Substitutions in a nanobody against a Caballeronia choica RNA-binding protein

The target is an RNA-binding protein from Caballeronia choica, or possibly one domain of it: MADLWMGNVEPGTTDEEIKEFLIKYGFPPFDAIEHIEGDGSRPAVLLTFAGVGPEALRHLQPRVHDMFWKNHKINVQVMKDRSE

The starting binder is a nanobody of 126 residues: QVQLQESGGGLVQAGGSLTLSCAVSGLTSSDSGVGWFRQAPGKEREFVAAIRWGSGRTYYTDSVKGRFTISRDNAKNTVFLQMNSLKPEDTAVYYCAAFEPIERLSGGSTRYRAYWGQGTQVTVSS

The predicted pose of the binder on its target:
């Protein structure tokens, strides 16, 4: 299991749009999504991928990080659920 | 309403340590999260670490793994970010943020509202 943070997503972007975008760039489909509303300028999502580990996401993350998508430069970060 | 106040920022030499604190009030759900973000000059704000309010589950971005630790006190009103082995690239304004659930969506996902502090500057000199 691995988590991915995607920040600076255009407000109103649907779960399906996010899924299709990531699949286009080689990601597996995410299994869960949590929506983080900003103050109207910095929405984000936390994505959970049940069938892969963080290493798989690290190889894919550079394909989309800092890309302009839907008029914003998105911030994509691989996350861990443990500090060690 | 949720209120957040950061403290503990400052100047520190590379290899040094700092502890950031975030006083949190107004959280209403155990499903909430509290965490830290940072923004360096000319860069987008990025996630650093977070903790789930009820479960205590933690999340860390890869670049701080092993160096930063997020925790909360027993009174559950202060969140700490212990930063060790600091590097010049850790220089940024650090923001405390809280995420409160506001809606459970039809697919089982949850929507959160974010609240942000005013930020505290951390500067790591070489």
């Amino acid at each position: 299991m691995a988590d991915l943070w995607m920040g600076n997503v255009e407000p109103g972007t649907t779960d399906e749009e996010i899924k299709e975008f990531l699949i286009k760039y080689g990601f597996p489909p995410f299994d869960a999504i949590e929506h983080i509303e900003g103050d109207g300028s910095r929405p984000a999502v936390l994505l959970t991928f049940a069938g892969v580990g963080p290493e798989a996401l690290r190889h894919l993350q550079p394909r989309v990080h800092d890309m302009f998508w839907k008029n914003h430069k998105i911030n994509v970060q691989v996350m861990k659920d443990r500090s060690e | 309403q949720v209120q957040l106040q950061e403290s503990g920022g400052g100047l520190v030499q590379a290899g040094g340590s700092l502890t950031l604190s975030c006083a949190v009030s107004g959280l209403t759900s155990s499903d909430s999260g509290v965490g830290w973000f940072r923004q360096a000059p000319g860069k987008e704000r990025e996630f650093v670490a977070a903790i789930r309010w009820g479960s205590g589950r933690t999340y860390y971005t890869d670049s701080v793994k092993g160096r930063f630790t997020i925790s909360r006190d027993n009174a559950k009103n202060t969140v700490f970010l212990q930063m060790n082995s600091l590097k010049p690239e850790d220089t940024a304004v650090y923001y405390c943020a809280a995420f409160e659930p506001i809606e459970r969506l039809s697919g089982g996902s949850t929507r959160y509202r974010a609240y942000w502090g005013q930020g505290t500057q951390v500067t790591v000199s070489s």

The site lies mostly on the target's strands. One stretch, Asp31 to Glu37, mixes acidic and hydrophobic side chains and pairs its backbone with the binder's CDR3 loop. The binder's CDR2 and framework meet another patch, around the target's Asp3, Trp5 and Gln77 to Arg82. Residues are numbered sequentially along each chain, not by an antibody scheme.

All structures and binding effects here are computed, and none has been tested by experiment. Each mutant is built on the incumbent, the best design so far, and compared with it.

1. What happens with Tyr112Thr, which replaces a CDR3 residue that packs on the target's Glu34, His35 and Ile36 and hydrogen-bonds to Glu34? The mutant underperforms in silico. Threonine keeps that hydrogen bond and the backbone pairing, but packs only on Ile36. Losing the ring's broad surface probably costs more than new backbone bonds elsewhere in the loop can repay.

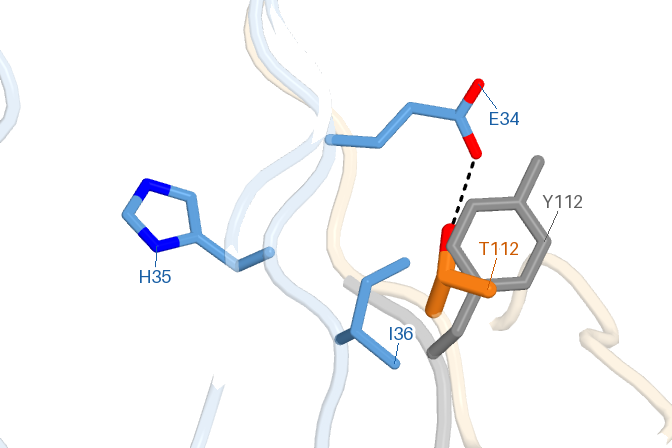
Tyr112Thr beside the target's Glu34, His35 and Ile36, with the old side chain gray, the new one orange and target residues blue. Throughout, dashed lines are the polar contacts of just the one model drawn; the discussion ignores those that don't recur across predictions.

2. How do Ser109Lys, Tyr112Lys and Arg113Lys fare together, given that the serine rests on the target's Ile33, the tyrosine covers Glu34 to Ile36, and the arginine grazes Glu37? They are expected to hurt. Lys109 and Lys112 form salt bridges to the target's Asp15 and Glu34, but position 112 again packs on less. Exposed charge pairs may be poor compensation for a ring, although no substitution can be blamed individually.

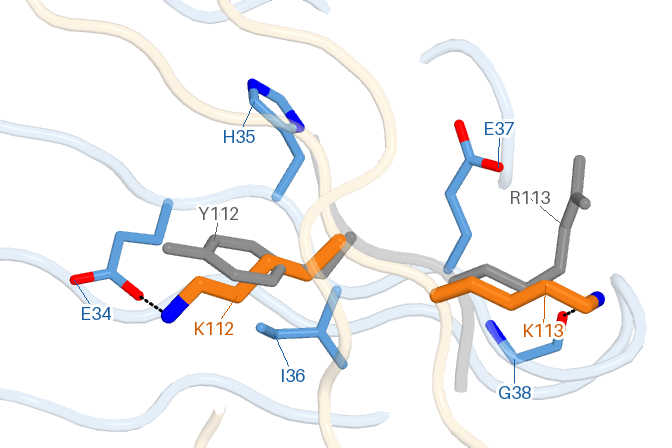
Tyr112Lys and Arg113Lys along the target's Glu34 to Gly38.

3. What about Tyr59Arg, Thr110Ala and Tyr112Phe, where Tyr59 in CDR2 lies on the target's Asp3 and Met79, Thr110 pairs with the His35 backbone, and Tyr112 bonds to Glu34? The modelled interface improves, and all three pass into a new incumbent. Arg59 retains the packing and adds a salt bridge to Asp3, while the binder's Gly108 and Ala110 gain backbone bonds to Ile33. Phe112 gives up the Glu34 hydrogen bond but still packs on Glu34 and Ile36. Better charge matching and longer strand pairing may both contribute.

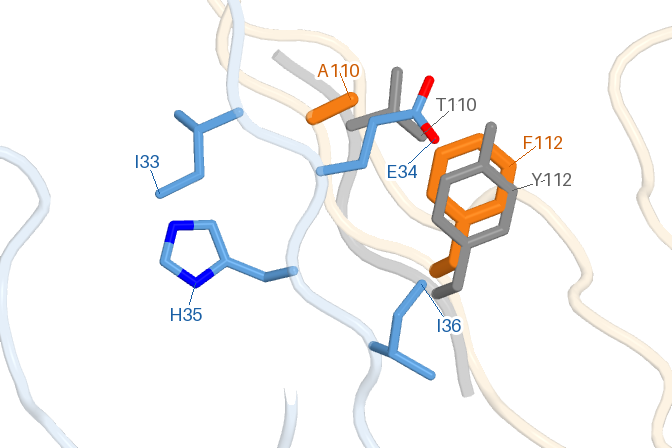
Tyr112Phe and Thr110Ala along the target's Ile33 to Ile36.

4. Does Thr58Val matter, at a CDR2 position that only brushes the target's Lys80, Asp81 and Arg82? It is predicted to be harmless, with no real gain, so the incumbent stays. Valine packs on Arg82, but swapping a hydroxyl for a methyl at this fringe apparently counts for little.

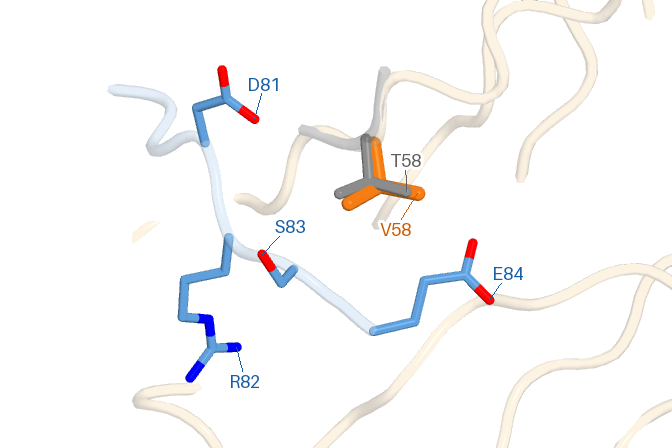
Thr58Val near the target's Asp81 to Glu84.

5. What follows from Thr58Arg, Phe99His and Ala110Phe, when the threonine skirts the target's Lys80 to Arg82, Phe99 packs on Ile36, and the alanine pairs with Ile33 and His35? The modelled interface deteriorates sharply. His99 touches Trp5 and Ile36, and the new arginine makes only glancing contact, while the binder's positions 108 and 110 both lose their backbone bonds to Ile33. Frayed pairing or a more polar ring at 99 could be responsible.

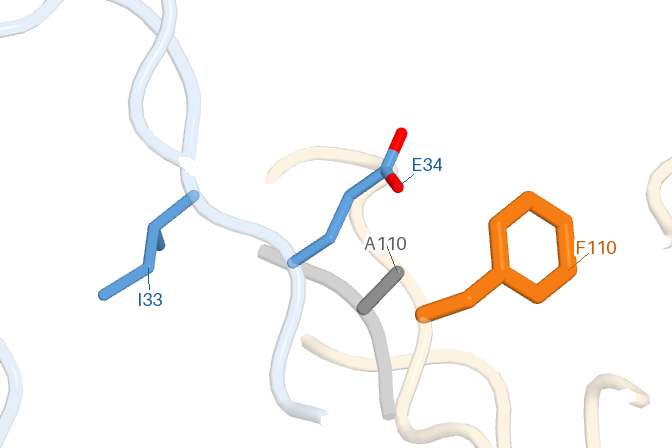
Ala110Phe beside the target's Ile33 and Glu34.

6. Can Phe112Ile stand in for the ring that lies against the target's Glu34 and Ile36? The substitution is predicted to be harmful. Isoleucine keeps the same partners, yet the binder's Arg52 loses its salt bridge to Glu34 and its Phe47 leaves the target's Trp5. The flat ring may help seat the surrounding interface in a way that a branched chain cannot.

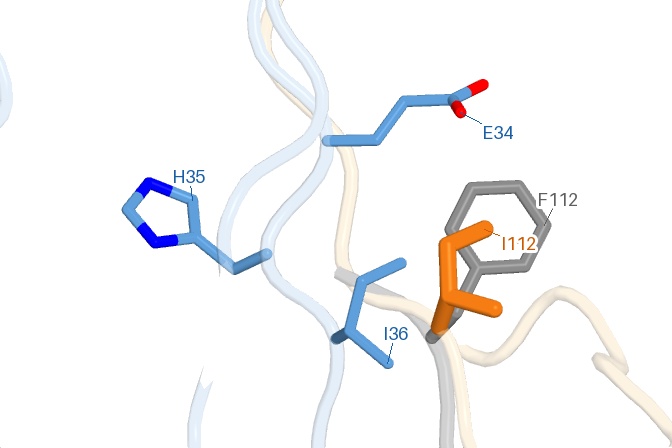
Phe112Ile against the target's Glu34, His35 and Ile36.

7. What does Ser109His do, now that the incumbent's serine hydrogen-bonds to the target's Asp15? This mutant underperforms in silico. Histidine preserves the bond and adds packing on Ile33, but the binder's Arg111 stops packing on Glu37. The larger side chain may nudge the loop out of place, though the contacts offer only a hint.

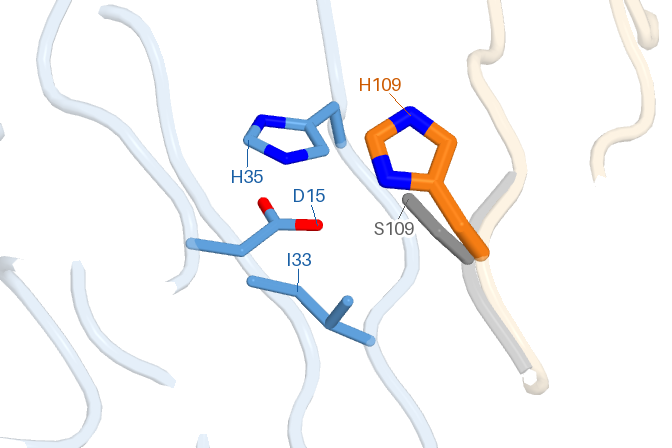
Ser109His among the target's Asp15, Ile33 and His35.

8. How does Gly108Ile fare, at a position whose only contact is a backbone bond to the target's Ile33? It is expected to help, and it joins the incumbent. Isoleucine keeps that bond and packs on the target's Asp31. Besides adding surface, a beta-branched residue favors an extended backbone, which plausibly steadies the pairing.

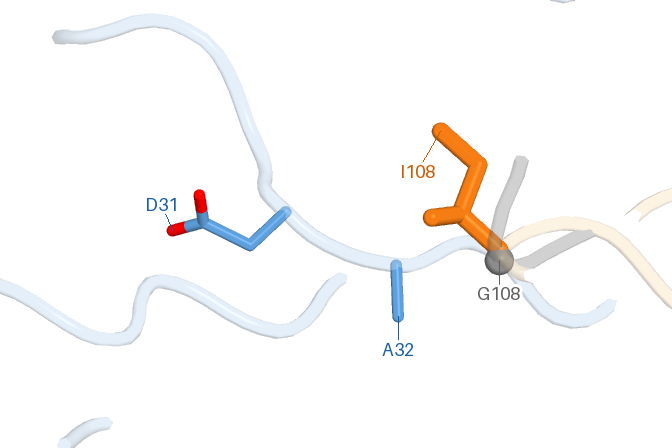
Gly108Ile next to the target's Asp31 and Ala32.

9. And Ala114Thr, where the alanine pairs with the backbone of the target's Glu37? The modelled interface deteriorates. The pairing survives and small contacts appear elsewhere, but the binder's Arg59 comes off the target's Met79. Extra bulk here may shift how the nanobody sits, although the contacts give no clear cause.

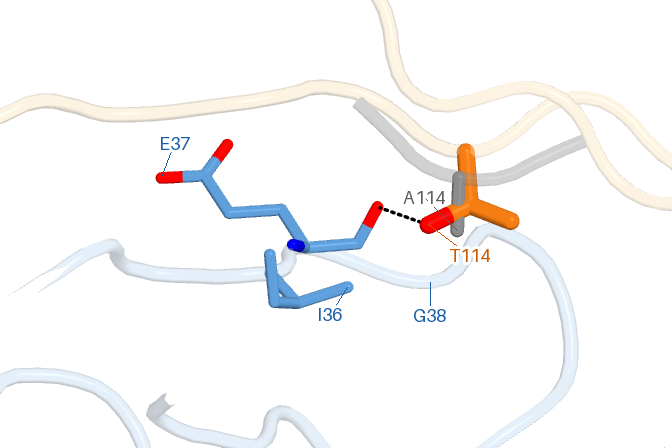
Ala114Thr beside the target's Ile36, Glu37 and Gly38.

10. What comes of Ile102Leu, in a part of CDR3 that scarcely reaches the target's Glu37? The prediction is essentially unchanged, and isoleucine is retained. Leucine is just as distant a neighbor, so the target probably has little means of telling these isomers apart.

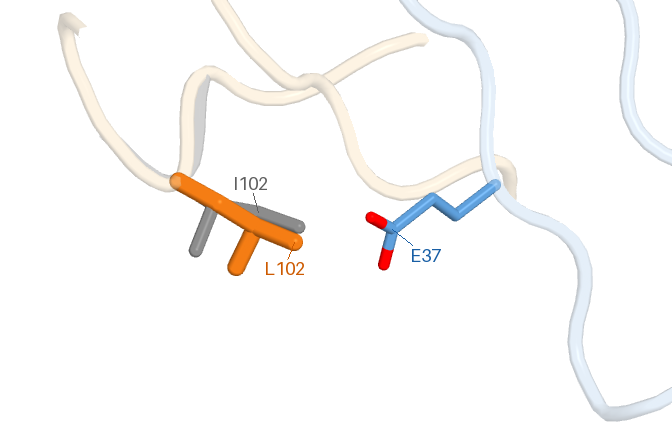
Ile102Leu near the target's Glu37.

11. What is the effect of Arg111Asn, given the arginine's salt bridge to the target's Glu37? It is expected to hurt. Asparagine loses the bridge and merely brushes His35. Being short and neutral, it likely lacks both the reach and the charge to engage the glutamate.

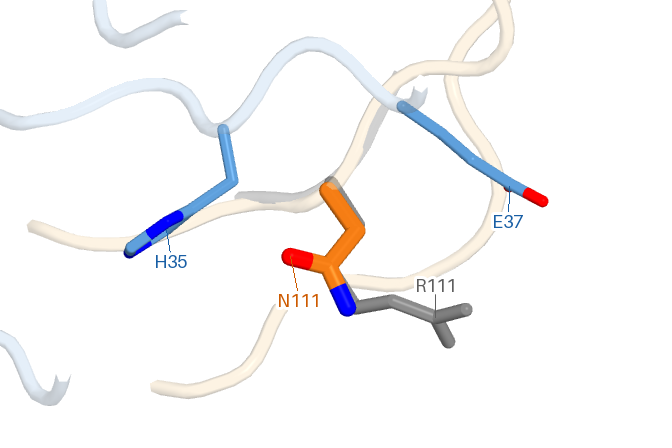
Arg111Asn with the target's His35 and Glu37.

12. How does Ala110Val compare, where the alanine makes backbone bonds to the target's Ile33 and His35? Valine is predicted to be harmless but no better, so alanine stays. Both bonds persist and no packing is added, suggesting that this position works mainly through its backbone.

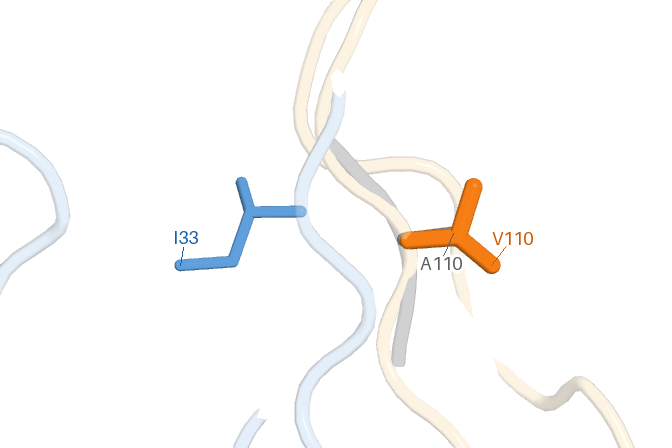
Ala110Val beside the target's Ile33.

13. What does Arg59Asn do to a position that packs on the target's Asp3 and Met79 and forms a salt bridge with Asp3? The mutant underperforms in silico. Asparagine still touches Met79 but offers Asp3 only a hydrogen bond, and the binder's Asp62 stops packing on the target's Arg58. This points to the value of a long, positive side chain at 59.

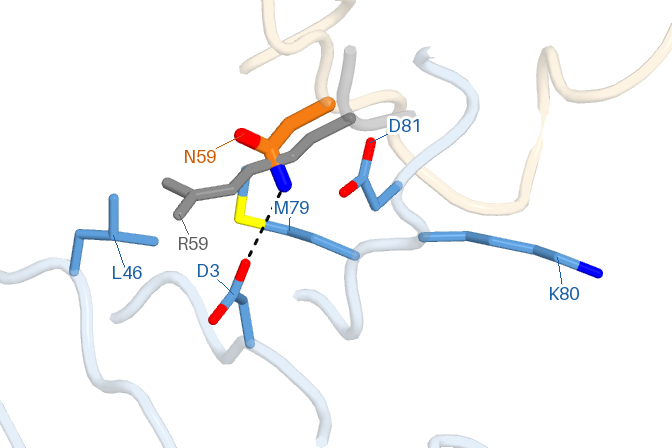
Arg59Asn among the target's Asp3, Leu46 and Met79 to Asp81.

14. What about Arg52Met, Arg57Ser and Ala110Tyr, where Arg52 bridges to the target's Glu34, Arg57 hovers near Met1, Asp3 and Asp81, and Ala110 pairs with Ile33 and His35? The set is predicted to be very harmful. Neither Met52 nor Ser57 holds a lasting contact, while Tyr110 keeps the pairing and packs on Glu34. Stripping positive charge from CDR2 opposite an acidic surface is the likeliest cause, though it is not isolated.

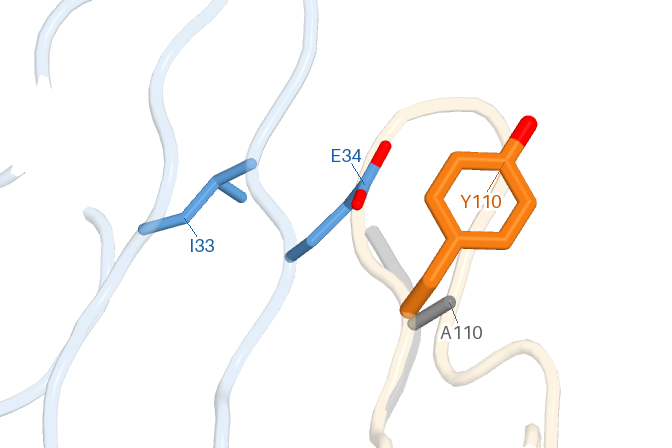
Ala110Tyr beside the target's Ile33 and Glu34.

15. How do Arg57Phe, Ser109Arg and Phe112Tyr combine, replacing light contacts around the target's Asp3, a hydrogen bond to Asp15, and a ring on Glu34 and Ile36? The mutant underperforms badly in silico. Phe57 packs on Asp81, Arg109 bridges to Asp15, and Tyr112 keeps the ring's contacts, but the binder's Ile108 loses the target's Asp31. Bulk at 109 may again disturb the loop, yet the contacts hardly explain so large a drop.

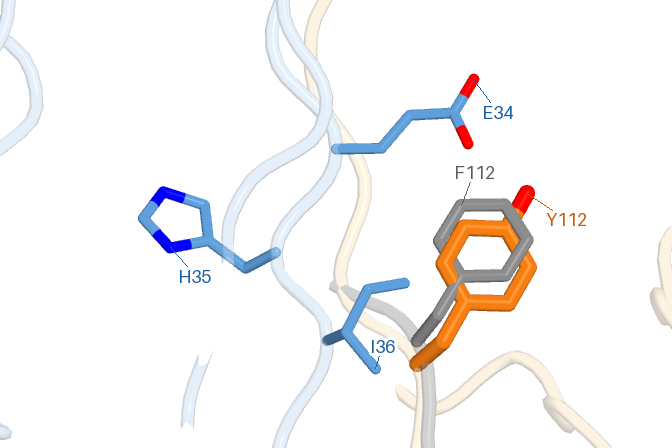
Phe112Tyr against the target's Glu34, His35 and Ile36.

16. What happens with Ile102Ala, Arg113Asn and Ala114Asn, when the first two positions graze the target's Glu37 and the third pairs with its backbone? The modelled interface deteriorates severely. Ala102 and Asn113 fall out of contact, and Asn114 trades the pairing for packing on Ile36 and a bond to the Gly38 backbone. Unfastening this end of the strand pairing may account for much of the loss.

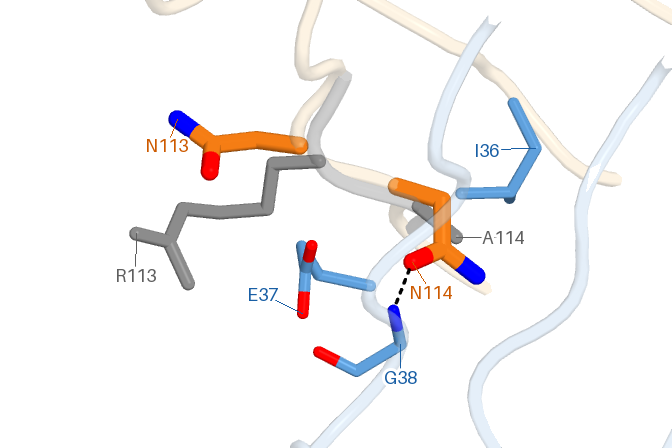
Ala114Asn and Arg113Asn by the target's Ile36, Glu37 and Gly38.

17. What of Ile108Phe, Ser109Tyr and Ala110Ser, at neighbors that respectively pack on the target's Asp31, bond to Asp15, and pair with Ile33 and His35? Together they are expected to hurt greatly. The backbone bonds remain, but Phe108 misses Asp31, and Tyr109 rests on Ile33 without bonding to Asp15. The rings seem to fit poorly here, although the blame cannot be divided.

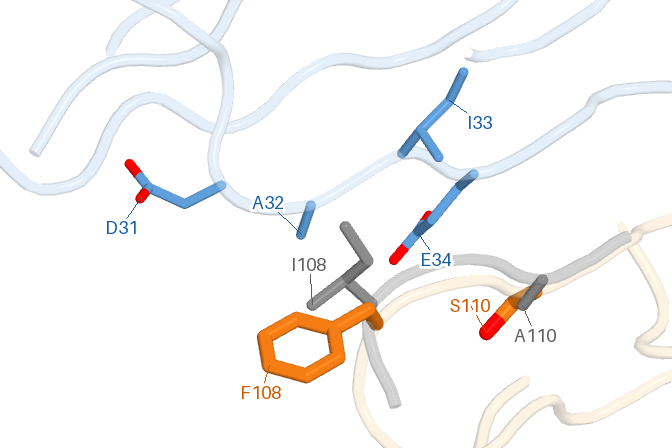
Ala110Ser and Ile108Phe along the target's Asp31 to Glu34.

18. Does Gly107Ala make a difference, at a CDR3 position with no lasting target contact? The mutant outperforms the incumbent in silico and replaces it. Alanine makes no steady contact either, and the only gain is a bond from the backbone of the binder's framework Gly66 to the target's Arg82. The local contacts do not explain the result, but alanine may restrain a flexible loop.

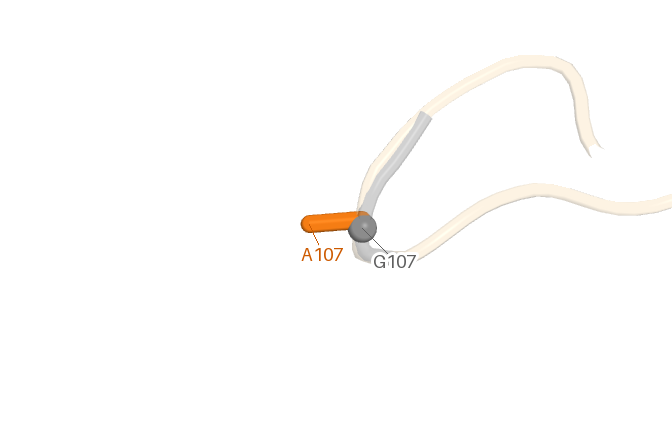
Gly107Ala, with no target residue close enough to be drawn.

19. How does Arg59Ser fare, now that the arginine packs on the target's Asp3 and Met79 and bridges to both Asp3 and Asp81? It is predicted to be harmful. Serine keeps only Met79, and the binder's Gly66 and Thr69 lose their bonds to the target's Arg82. The binder's Arg57 picks up Asp3, but apparently cannot replace a charge placed between both aspartates.

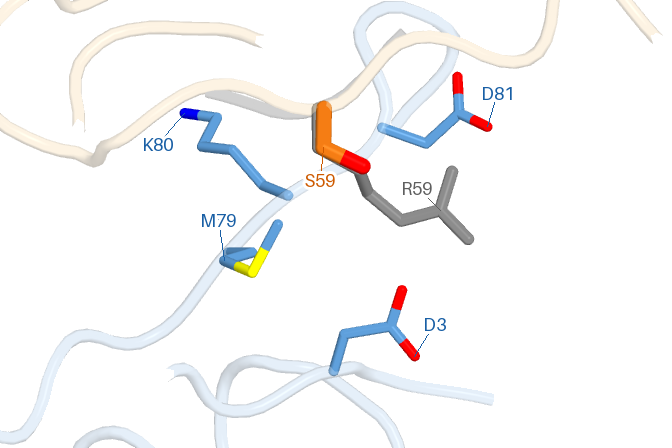
Arg59Ser near the target's Asp3 and Met79 to Asp81.

The best design overall is mutant 18, which carries Tyr59Arg, Gly107Ala, Gly108Ile, Thr110Ala and Tyr112Phe. It far outperforms the starting nanobody in silico, and its interface is modelled with confidence.

Its sequence is: QVQLQESGGGLVQAGGSLTLSCAVSGLTSSDSGVGWFRQAPGKEREFVAAIRWGSGRTRYTDSVKGRFTISRDNAKNTVFLQMNSLKPEDTAVYYCAAFEPIERLSAISARFRAYWGQGTQVTVSS

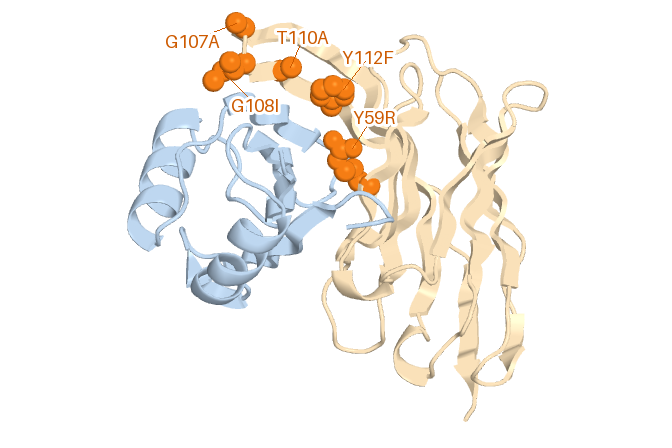
The final complex, with the target pale blue, the binder pale orange and side chains that differ from the start as orange spheres.

The predictions favor a binder whose CDR3 pairs like an extra strand with the target's Ile33, His35 and Glu37, through positions 108, 110, 112 and 114. Along that stretch they prefer isoleucine at 108, a small serine at 109 facing the target's Asp15, alanine or valine at 110, an aromatic ring at 112, and alanine at 114. Alanine also does better than glycine at 107, just before the pairing begins.

They also favor long, positive side chains at particular acidic spots: the binder's Arg59 at the target's Asp3 and Asp81, its Arg111 at Glu37 and, on less direct evidence, its Arg52 at Glu34. In the final model, the binder's Phe37, Phe47 and Phe99 cover the target's Trp5, Met79 and Ile36, while its Tyr60 pairs with Lys80 and its Asp62 bridges to the target's Arg58, though none of these is varied alone.

Conservative changes at the binder's positions 58 and 102 make little predicted difference. The models argue against losing the ring at 112, enlarging 109 or 114, and replacing the arginines at 59 and 111 with short, neutral residues. Added charge is no guarantee either, since both mutants that gain a salt bridge to the target's Asp15 are predicted to bind less well.